Mutations in an antibody Fv against a TPR_2 repeat protein

The target is the tetratricopeptide TPR_2 repeat protein from Pseudanabaena sp. ABRG5-3: MYFYLNPQPSYALPQQSPTLISSLDAAALYARGVQKQRKGDFKGAIADYTASIRLNPKNADAYFNRGFVNRIRELGGNL

The starting Fv, with its heavy (HC) and light (LC) chains each numbered sequentially: VH: QVQLVQSGSELKKPGASVKVSCKASEYTLNDEFMNWVKQAPGQGFEWMGWIFPHKGMPTYAQGFTGRFVFSLDTSVSTAYLQISSLKAEDTATYYCANSDFPIPRYWGQGTTVTVSS VL: DVVMTQTPPSLPVNPGEPASISCRSSQSLVHRYGNARVHWYLQKPGQSPQLLIYKVSNRFSGVPDRFSGSGSGTDFTLKISWVEAEDVGVYFCSQDMKLPPTFGGGTKLEIK

Structure prediction before any mutation:
């Protein structure tokens, strides 16, 4: 699946170095996911953790936090 | 640097209720989860669950989904554990512990609840 | 639930000697991209628990470097290079990699 097959160019971000942007965006997405989790926005947190993992697949805490929040959502607050 | 100060120990009869408070002295509860942990006499620790600060939504471990209620009052930075219909098996020291998900870092001093006839 | 089994339950040690405490999990706690989530706490007499080591080997702020942690899979160890009188108390391992978080039964460290 190619990006341009589902293009959204009207709100594309400015081009920057892919490696540097990926690292910065991944860390920012992870941090935003943590803030959403703390506020009880579990759907938003999972989305941010997933996007962070896509850009940096080696952040162990992002995988853990996402799995944990998913599990809490499935259980409805009960284990 | 966070200090968690719990309410004093309590002696209760079976069937009564107790409400344990846990006040964060230098930190708002809005930023971190509050865990509750039970330590029965001569026993290890048992995780009871947590409550996260936004919306006051609790998660309970199995075995703590009935008579146990976690709550928050963020205006006074205080978490609460309420136990209703107290039984002898509820005799324990109860700890609050904050965590930046999910590692508990700072613990309250504990509140001993003794349930006896 | 993951059962955390600590050994020994009691550990008398002379001051200045090393100490070693073992924690074994009933399930493998393997993490692809990092250390397992196994932590160590000390509860000194009359005090609340304090975090010593998190994620197997990371010392928490203010913890002396004579404390160290290691392990993987099902076997985890806390070591004290030399024991001081202030180290007496009950040591607990814990895991929060799998829900619910669970704790070891504790190891009481005593001065001989």
């Amino acid at each position: 699946m190619y990006f341009y097959l589902n293009p959204q160019p009207s709100y594309a971000l400015p081009q920057q170095s892919p490696t540097l942007i990926s690292s910065l965006d991944a860390a920012a997405l992870y941090a935003r996911g943590v803030q959403k989790q703390r506020k009880g926005d579990f759907k938003g947190a999972i989305a941010d953790y997933t996007a962070s993992i896509r850009l940096n697949p080696k952040n162990a805490d992002a995988y853990f936090n996402r799995g944990f929040v998913n599990r809490i959502r499935e259980l409805g607050g009960n284990l | 640097q966070v200090q968690l100060v719990q309410s004093g120990s309590e002696l209760k009869k079976p069937g009564a209720s107790v409400k344990v408070s846990c006040k964060a002295s230098e930190y708002t509860l809005n930023d971190e989860f509050m865990n509750w942990v039970k330590q029965a006499p001569g026993q290890g620790f048992e995780w009871m669950g947590w409550i996260f600060p936004h919306k006051g939504m609790p998660t309970y471990a199995q075995g703590f989904t009935g008579r146990f209620v976690f709550s928050l009052d963020t205006s006074v930075s205080t978490a609460y554990l309420q136990i209703s219909s107290l039984k002898a098996e509820d005799t324990a020291t109860y700890y609050c512990a904050n965590s930046d998900f999910p590692i508990p870092r700072y613990w309250g001093q504990g509140t001993t609840v003794t349930v006896s006839s | 639930d993951v059962v955390m089994t600590q050994t020994p339950p009691s550990l008398p040690v002379n001051p200045g000697e090393p100490a070693s405490i073992s924690c074994r999990s009933s399930q493998s706690l393997v993490h692809r991209y990092g250390n397992a989530r196994v932590h160590w706490y000390l509860q000194k007499p009359g005090q609340s628990p304090q975090l010593l080591i998190y994620k197997v080997s990371n010392r928490f702020s203010g913890v002396p470097d004579r404390f160290s942690g290691s392990g993987s899979g099902t076997d985890f160890t806390l070591k004290i290079s030399w024991v001081e009188a202030e180290d007496v108390g009950v040591y607990f391992c814990s895991q929060d990699m799998k829900l619910p978080p669970t704790f070891g039964g504790g190891t009481k460290l005593e001065i001989k």

Every structure and binding effect described here is a computed prediction, and none has been measured.

The first variant, HC His54 to Ser with LC Tyr33 to His, likely leaves complex formation unaffected. Both mutations shrink a side chain, in CDR-H2 and CDR-L1 respectively. Neither this variant nor the starting design can be placed reliably on the target, so there are no contacts to compare. The starting design remains the incumbent, the best design so far.

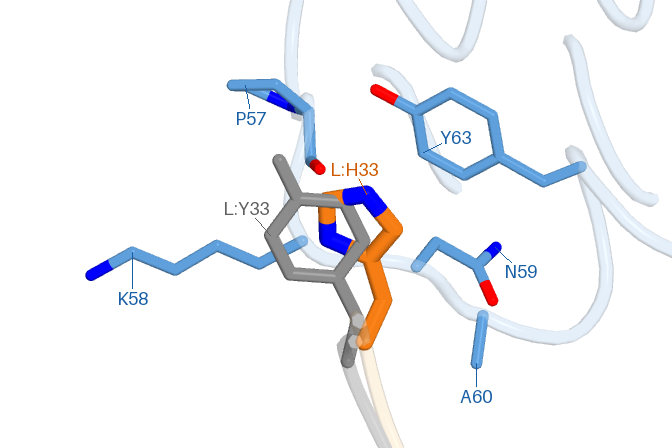
LC Tyr33 to His, with the old side chain in gray, the new one in orange, and target residues including Pro57, Ala60 and Tyr63 in blue. Dashes in these pictures mark polar contacts in a single prediction; some don't hold up in repeat predictions, and the text doesn't count them.

HC Phe33 to Tyr and HC Thr59 to Tyr, applied to this binder, yield a predicted equivalent of the incumbent. Tyrosine offers both a ring and a hydrogen-bonding group, but adding it to CDR-H1 and CDR-H2 leaves the binding mode unresolved. Neither mutation is kept.

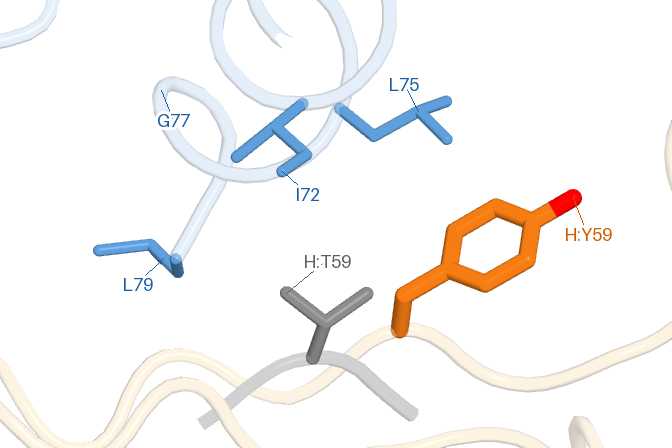
HC Thr59 to Tyr, shown with target Ile72, Leu75 and Leu79.

Carrying HC Pro58 to Lys and LC Gly34 to Ile, the binder is predicted to bind better than the incumbent. A credible complex now emerges. LC Ile34 in CDR-L1 rests against target Tyr63 and Phe64, while HC Lys58 in CDR-H2 only grazes target Gly77 and Asn78. A hydrophobic side chain plausibly covers those aromatic rings as glycine cannot, though the two mutations are not tested apart. Both go forward.

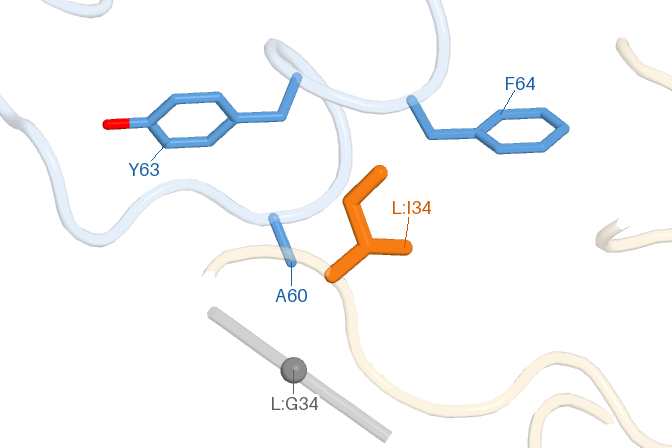
LC Gly34 to Ile beside target Tyr63 and Phe64, with the old binder overlaid on the new pose.

Taken together, HC Asp31 to Glu, HC His54 to Ala and LC Tyr33 to His appear to favor binding in the model. HC Glu31 in CDR-H1 keeps the packing against target Arg38 and adds a salt bridge to target Lys39. HC Ala54 still meets Lys39 but gives up histidine's hydrogen bonds to the target backbone, while nearby HC Phe52 and HC Lys55 settle against target Gly40 and Phe42 respectively. LC His33 lies against target Tyr63 as tyrosine did. The new contacts may outweigh the lost ones, and all three mutations are kept.

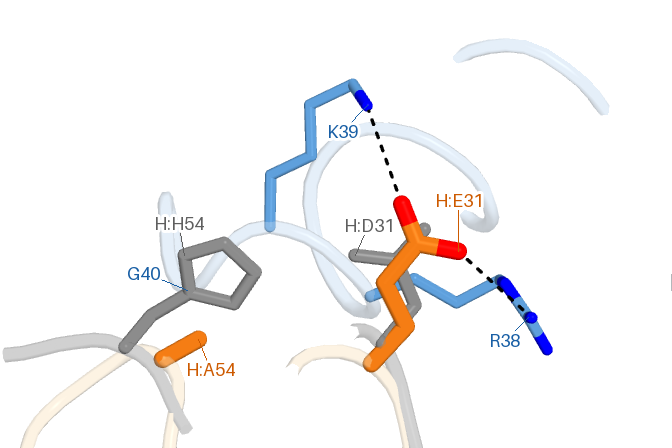
HC His54 to Ala and HC Asp31 to Glu, with target Arg38, Lys39 and Gly40.

With HC Glu31 to Gln and LC Lys55 to His, predicted binding weakens. HC Gln31 stays against target Arg38 but loses the salt bridge to Lys39. In CDR-L2, LC His55 only brushes target Asp61, with which lysine formed a salt bridge. Each mutation removes a charge pair, so either could explain the loss. The incumbent stands.

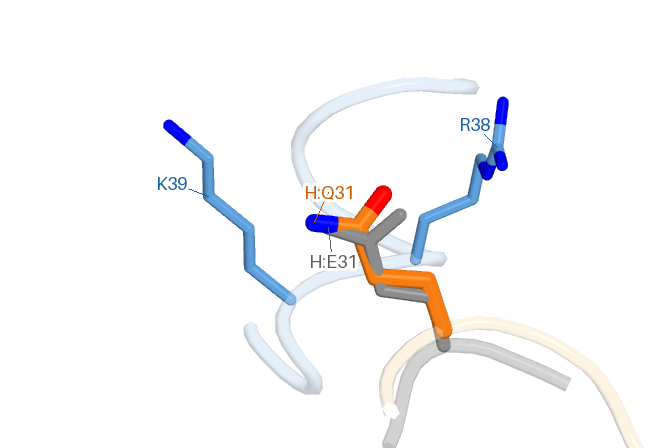
HC Glu31 to Gln beside target Arg38 and Lys39.

The outcome of HC Asn30 to Thr with LC Arg37 to Trp is a large predicted loss of binding, and the complex is no longer well defined. In the incumbent, HC Asn30 hardly reaches target Arg38, whereas LC Arg37 in CDR-L1 lies against target Phe64. A rigid indole may not fit where the flexible arginine does. The variant is set aside.

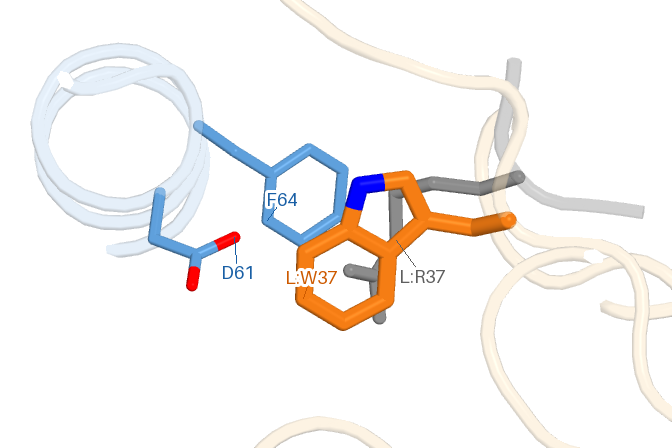
LC Arg37 to Trp, with target Asp61 and Phe64.

HC Asn30 to Thr, now paired with HC Pro104 to Ile, likely favors complex formation. HC Thr30 is as marginal to target Arg38 as asparagine was, and HC position 104 in CDR-H3 has no lasting target contact before or after. The benefit may be indirect, since HC Phe101 gains packing against Arg38. Both mutations join the incumbent. That threonine is tolerated here points to LC Trp37 as the likelier cause of the previous loss.

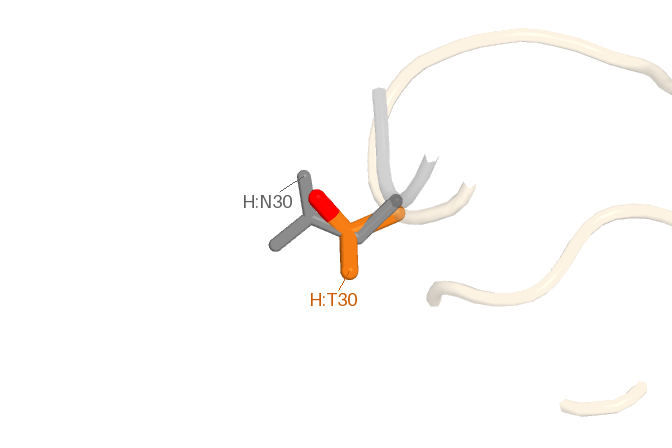
HC Asn30 to Thr, with no target residue near enough to be drawn.

Applied to this binder, HC Ala54 to Trp and HC Asp100 to Gly yield a much looser predicted complex. HC Trp54 presses on target Lys39 and Gly40, which alanine only skimmed, but HC Phe52 loses its packing on Gly40, and HC Lys55 comes off target Gly40 and Phe42. In CDR-H3, HC Gly100 forfeits the salt bridge to target Arg38 and merely grazes target Gln37. A new bridge from HC Glu31 to Arg38 does not rescue the variant. Crowding, the missing charge or both may be responsible, and neither mutation is kept.

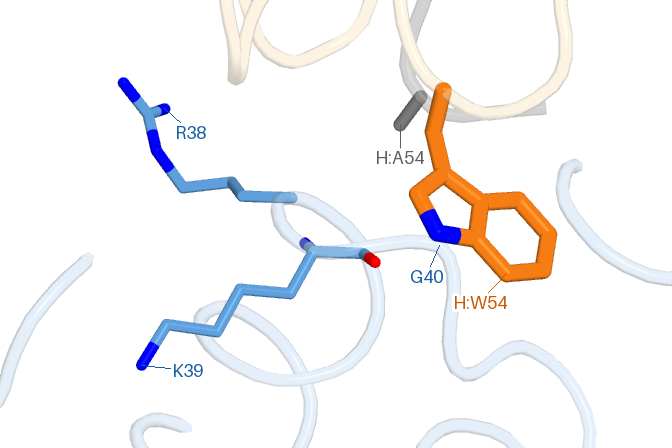
HC Ala54 to Trp beside target Arg38, Lys39 and Gly40.

Carrying HC Leu29 to Phe and LC Pro101 to Tyr, the binder is expected to bind better than the incumbent. HC position 29 makes no consistent target contact with either side chain. LC Tyr101 in CDR-L3 just reaches target Phe68, where proline had no regular contact. So light a touch does not explain the gain. Both mutations are retained.

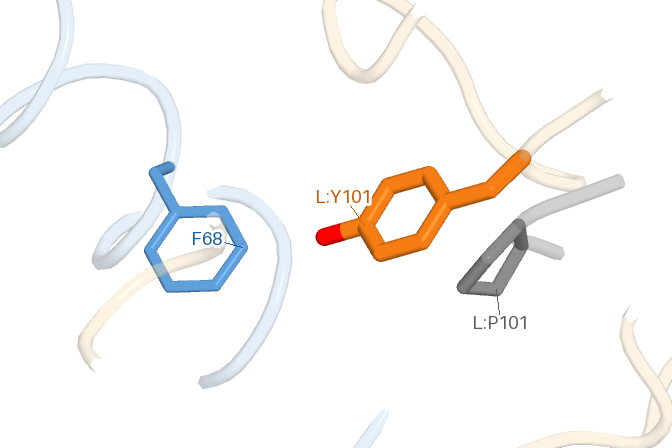
LC Pro101 to Tyr, with target Phe68.

As a pair, HC Met57 to Lys and HC Ile103 to Leu appear binding-neutral in the model. HC Met57 in CDR-H2 sits against target Phe42 and Ile72. Lysine instead hydrogen-bonds to the backbone of target Ile72 and Leu75 and leans on the latter. The binder shifts, bringing HC Trp47 and HC Thr59 onto target Leu79 and forming a backbone hydrogen bond between HC Tyr60 and target Gly77. HC position 103 stays off the interface. One set of contacts seems to replace another of similar worth, and the incumbent is unchanged.

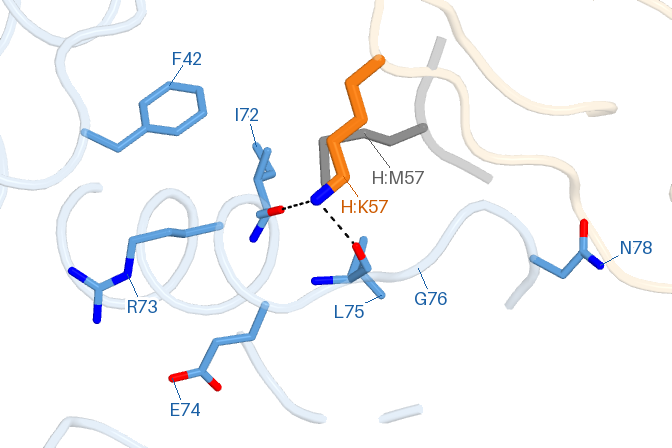
HC Met57 to Lys, with target residues including Phe42, Ile72 and Leu75.

With HC Ile103 to Leu and LC Asn35 to Leu, computed binding holds steady. HC position 103 again has no lasting contact. LC Leu35 in CDR-L1 sits more fully against target Ala60 than asparagine did, but a lone methyl group may offer too little surface to matter. Neither mutation goes forward.

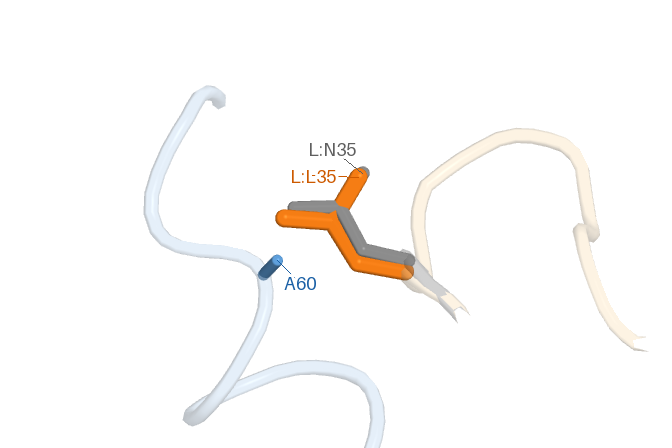
LC Asn35 to Leu beside target Ala60.

The outcome of HC Gly56 to Trp with HC Pro102 to Tyr is a predicted loss of binding. HC Trp56 finds no stable partner, whereas glycine lightly touched target Leu79. HC Tyr102 in CDR-H3 keeps proline's packing on target Phe64 and Phe68 and adds hydrogen bonds to target Gln37 and Asn65. The binder also moves, so accommodating the added bulk may cost more than the new bonds return. The incumbent stays.

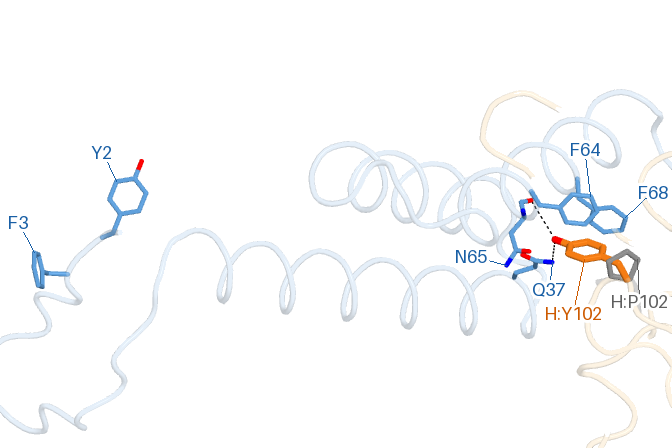
HC Pro102 to Tyr, with target residues including Gln37, Phe64, Asn65 and Phe68.

The combination of HC Glu32 to Tyr, HC Met57 to Leu, HC Pro102 to Gly and LC Ile34 to Leu likely favors complex formation. HC Tyr32 lies against target Arg38, where glutamate had no persistent contact, and an aromatic ring suits arginine's flat charged group. HC Leu57 keeps target Phe42 and exchanges target Ile72 for Leu79. LC Leu34 still covers target Tyr63 and Phe64. HC Gly102 surrenders proline's packing and only skims target Phe68, while HC Phe101 comes off Arg38 and LC Met97 off Phe64. No single mutation can be credited, and all four are kept.

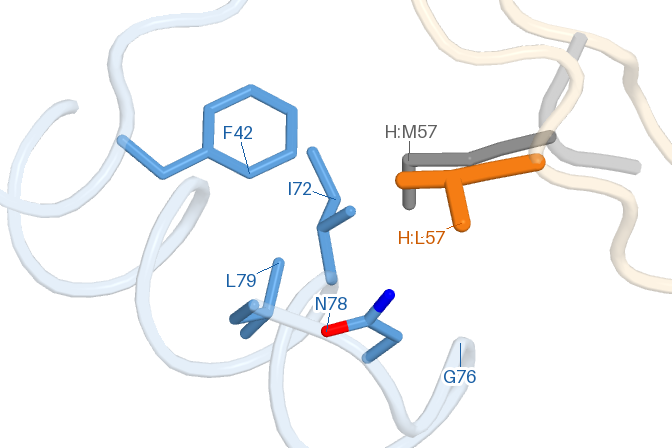
HC Met57 to Leu, shown with target Phe42, Ile72 and Leu79.

HC Glu31 to Asp and HC Tyr32 to Ala, applied to this incumbent, yield a binder predicted to be looser. Here HC Asp31 preserves both the packing on target Arg38 and the salt bridge to Lys39, so glutamate's extra length is not essential for that bridge. HC Ala32 loses contact with Arg38, and HC Phe101 loses its packing on target Phe68. The missing tyrosine ring is the more plausible cause. Both mutations are dropped.

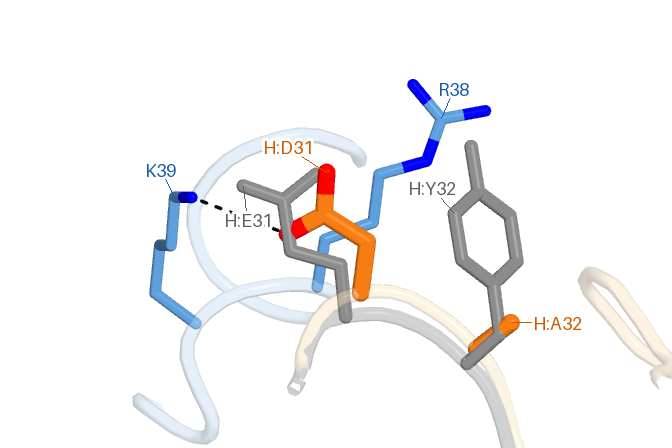
HC Glu31 to Asp and HC Tyr32 to Ala, with target Arg38 and Lys39.

Carrying HC Glu31 to Phe and LC Tyr101 to His, the binder is modelled as binding worse than the incumbent. HC Phe31 rests on target Arg38 and Lys39 but cannot form glutamate's salt bridge, and LC His101 loses the faint contact with target Phe68. As with glutamine earlier, an uncharged HC position 31 accompanies a loss, which suggests that the acid matters, although neither variant isolates it. The incumbent holds.

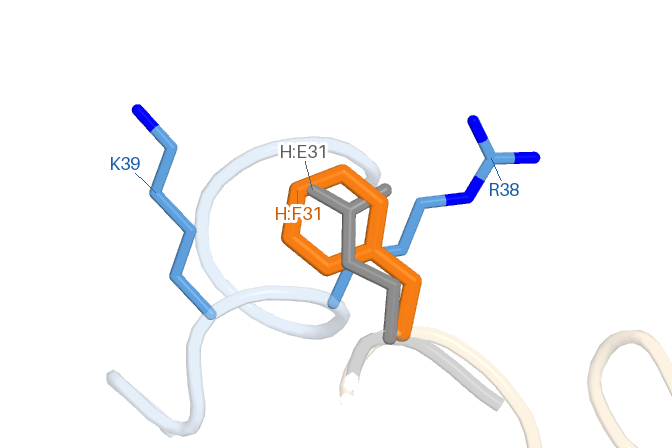
HC Glu31 to Phe beside target Arg38 and Lys39.

Taken together, LC His33 to Gln and LC Lys55 to Asn appear to disfavor binding in the model. LC Gln33 keeps the packing on target Tyr63 and adds a hydrogen bond to it, and HC Trp50 gains contact with target Ile72. LC Asn55, however, loses the salt bridge to target Asp61. That loss probably outweighs the gains, in keeping with the earlier variant that put histidine there. Neither mutation is kept.

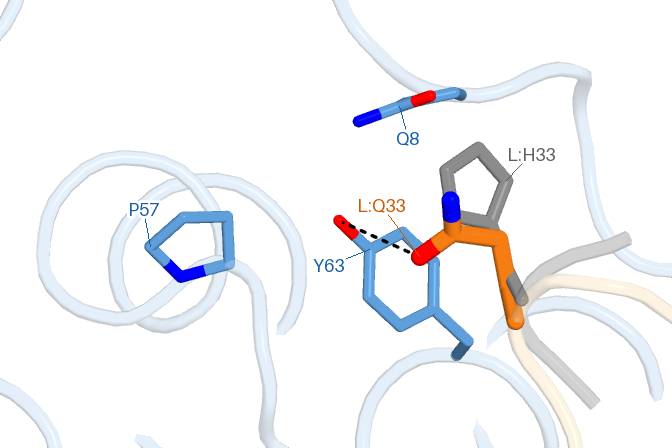
LC His33 to Gln near target Gln8, Pro57 and Tyr63, with the old binder overlaid on the new pose.

The best design overall is the incumbent formed by adding HC Tyr32, HC Leu57, HC Gly102 and LC Leu34. It also carries HC Phe29, Thr30, Glu31, Ala54, Lys58 and Ile104, and LC His33 and Tyr101. Its interface is confidently modelled, and it is predicted to bind far better than the start.

Its sequence: VH: QVQLVQSGSELKKPGASVKVSCKASEYTFTEYFMNWVKQAPGQGFEWMGWIFPAKGLKTYAQGFTGRFVFSLDTSVSTAYLQISSLKAEDTATYYCANSDFGIIRYWGQGTTVTVSS VL: DVVMTQTPPSLPVNPGEPASISCRSSQSLVHRHLNARVHWYLQKPGQSPQLLIYKVSNRFSGVPDRFSGSGSGTDFTLKISWVEAEDVGVYFCSQDMKLPYTFGGGTKLEIK

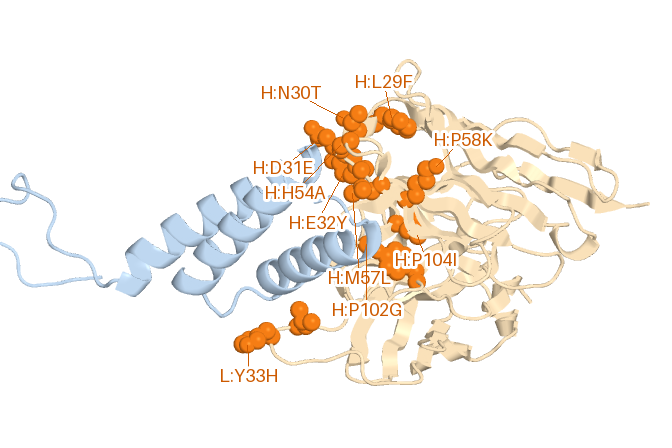
The whole final complex, with the target in pale blue, the binder in pale orange, and side chains that differ from the start as orange spheres.

The predictions favor a binder that pairs with the target's charges: acids at HC 31 and HC 100 for target Lys39 and Arg38 respectively, and lysine at LC 55 for target Asp61. Aromatic rings at HC 32 and HC 52 add packing against Arg38.

They also favor covering the target's hydrophobic side chains. An aliphatic residue at LC 34, supported by LC His33 and LC Arg37, covers target Tyr63 and Phe64. Aromatics at HC 33, 50 and 101 gather around target Phe68, and leucine at HC 57 spans target Phe42 and Leu79.

The changes to avoid are neutralizing the salt-bridge partners, trimming HC Tyr32, and adding bulk such as tryptophan at LC 37, HC 54 or HC 56 or tyrosine at HC 102. Each of these cautions is inferred from mutations made in combination.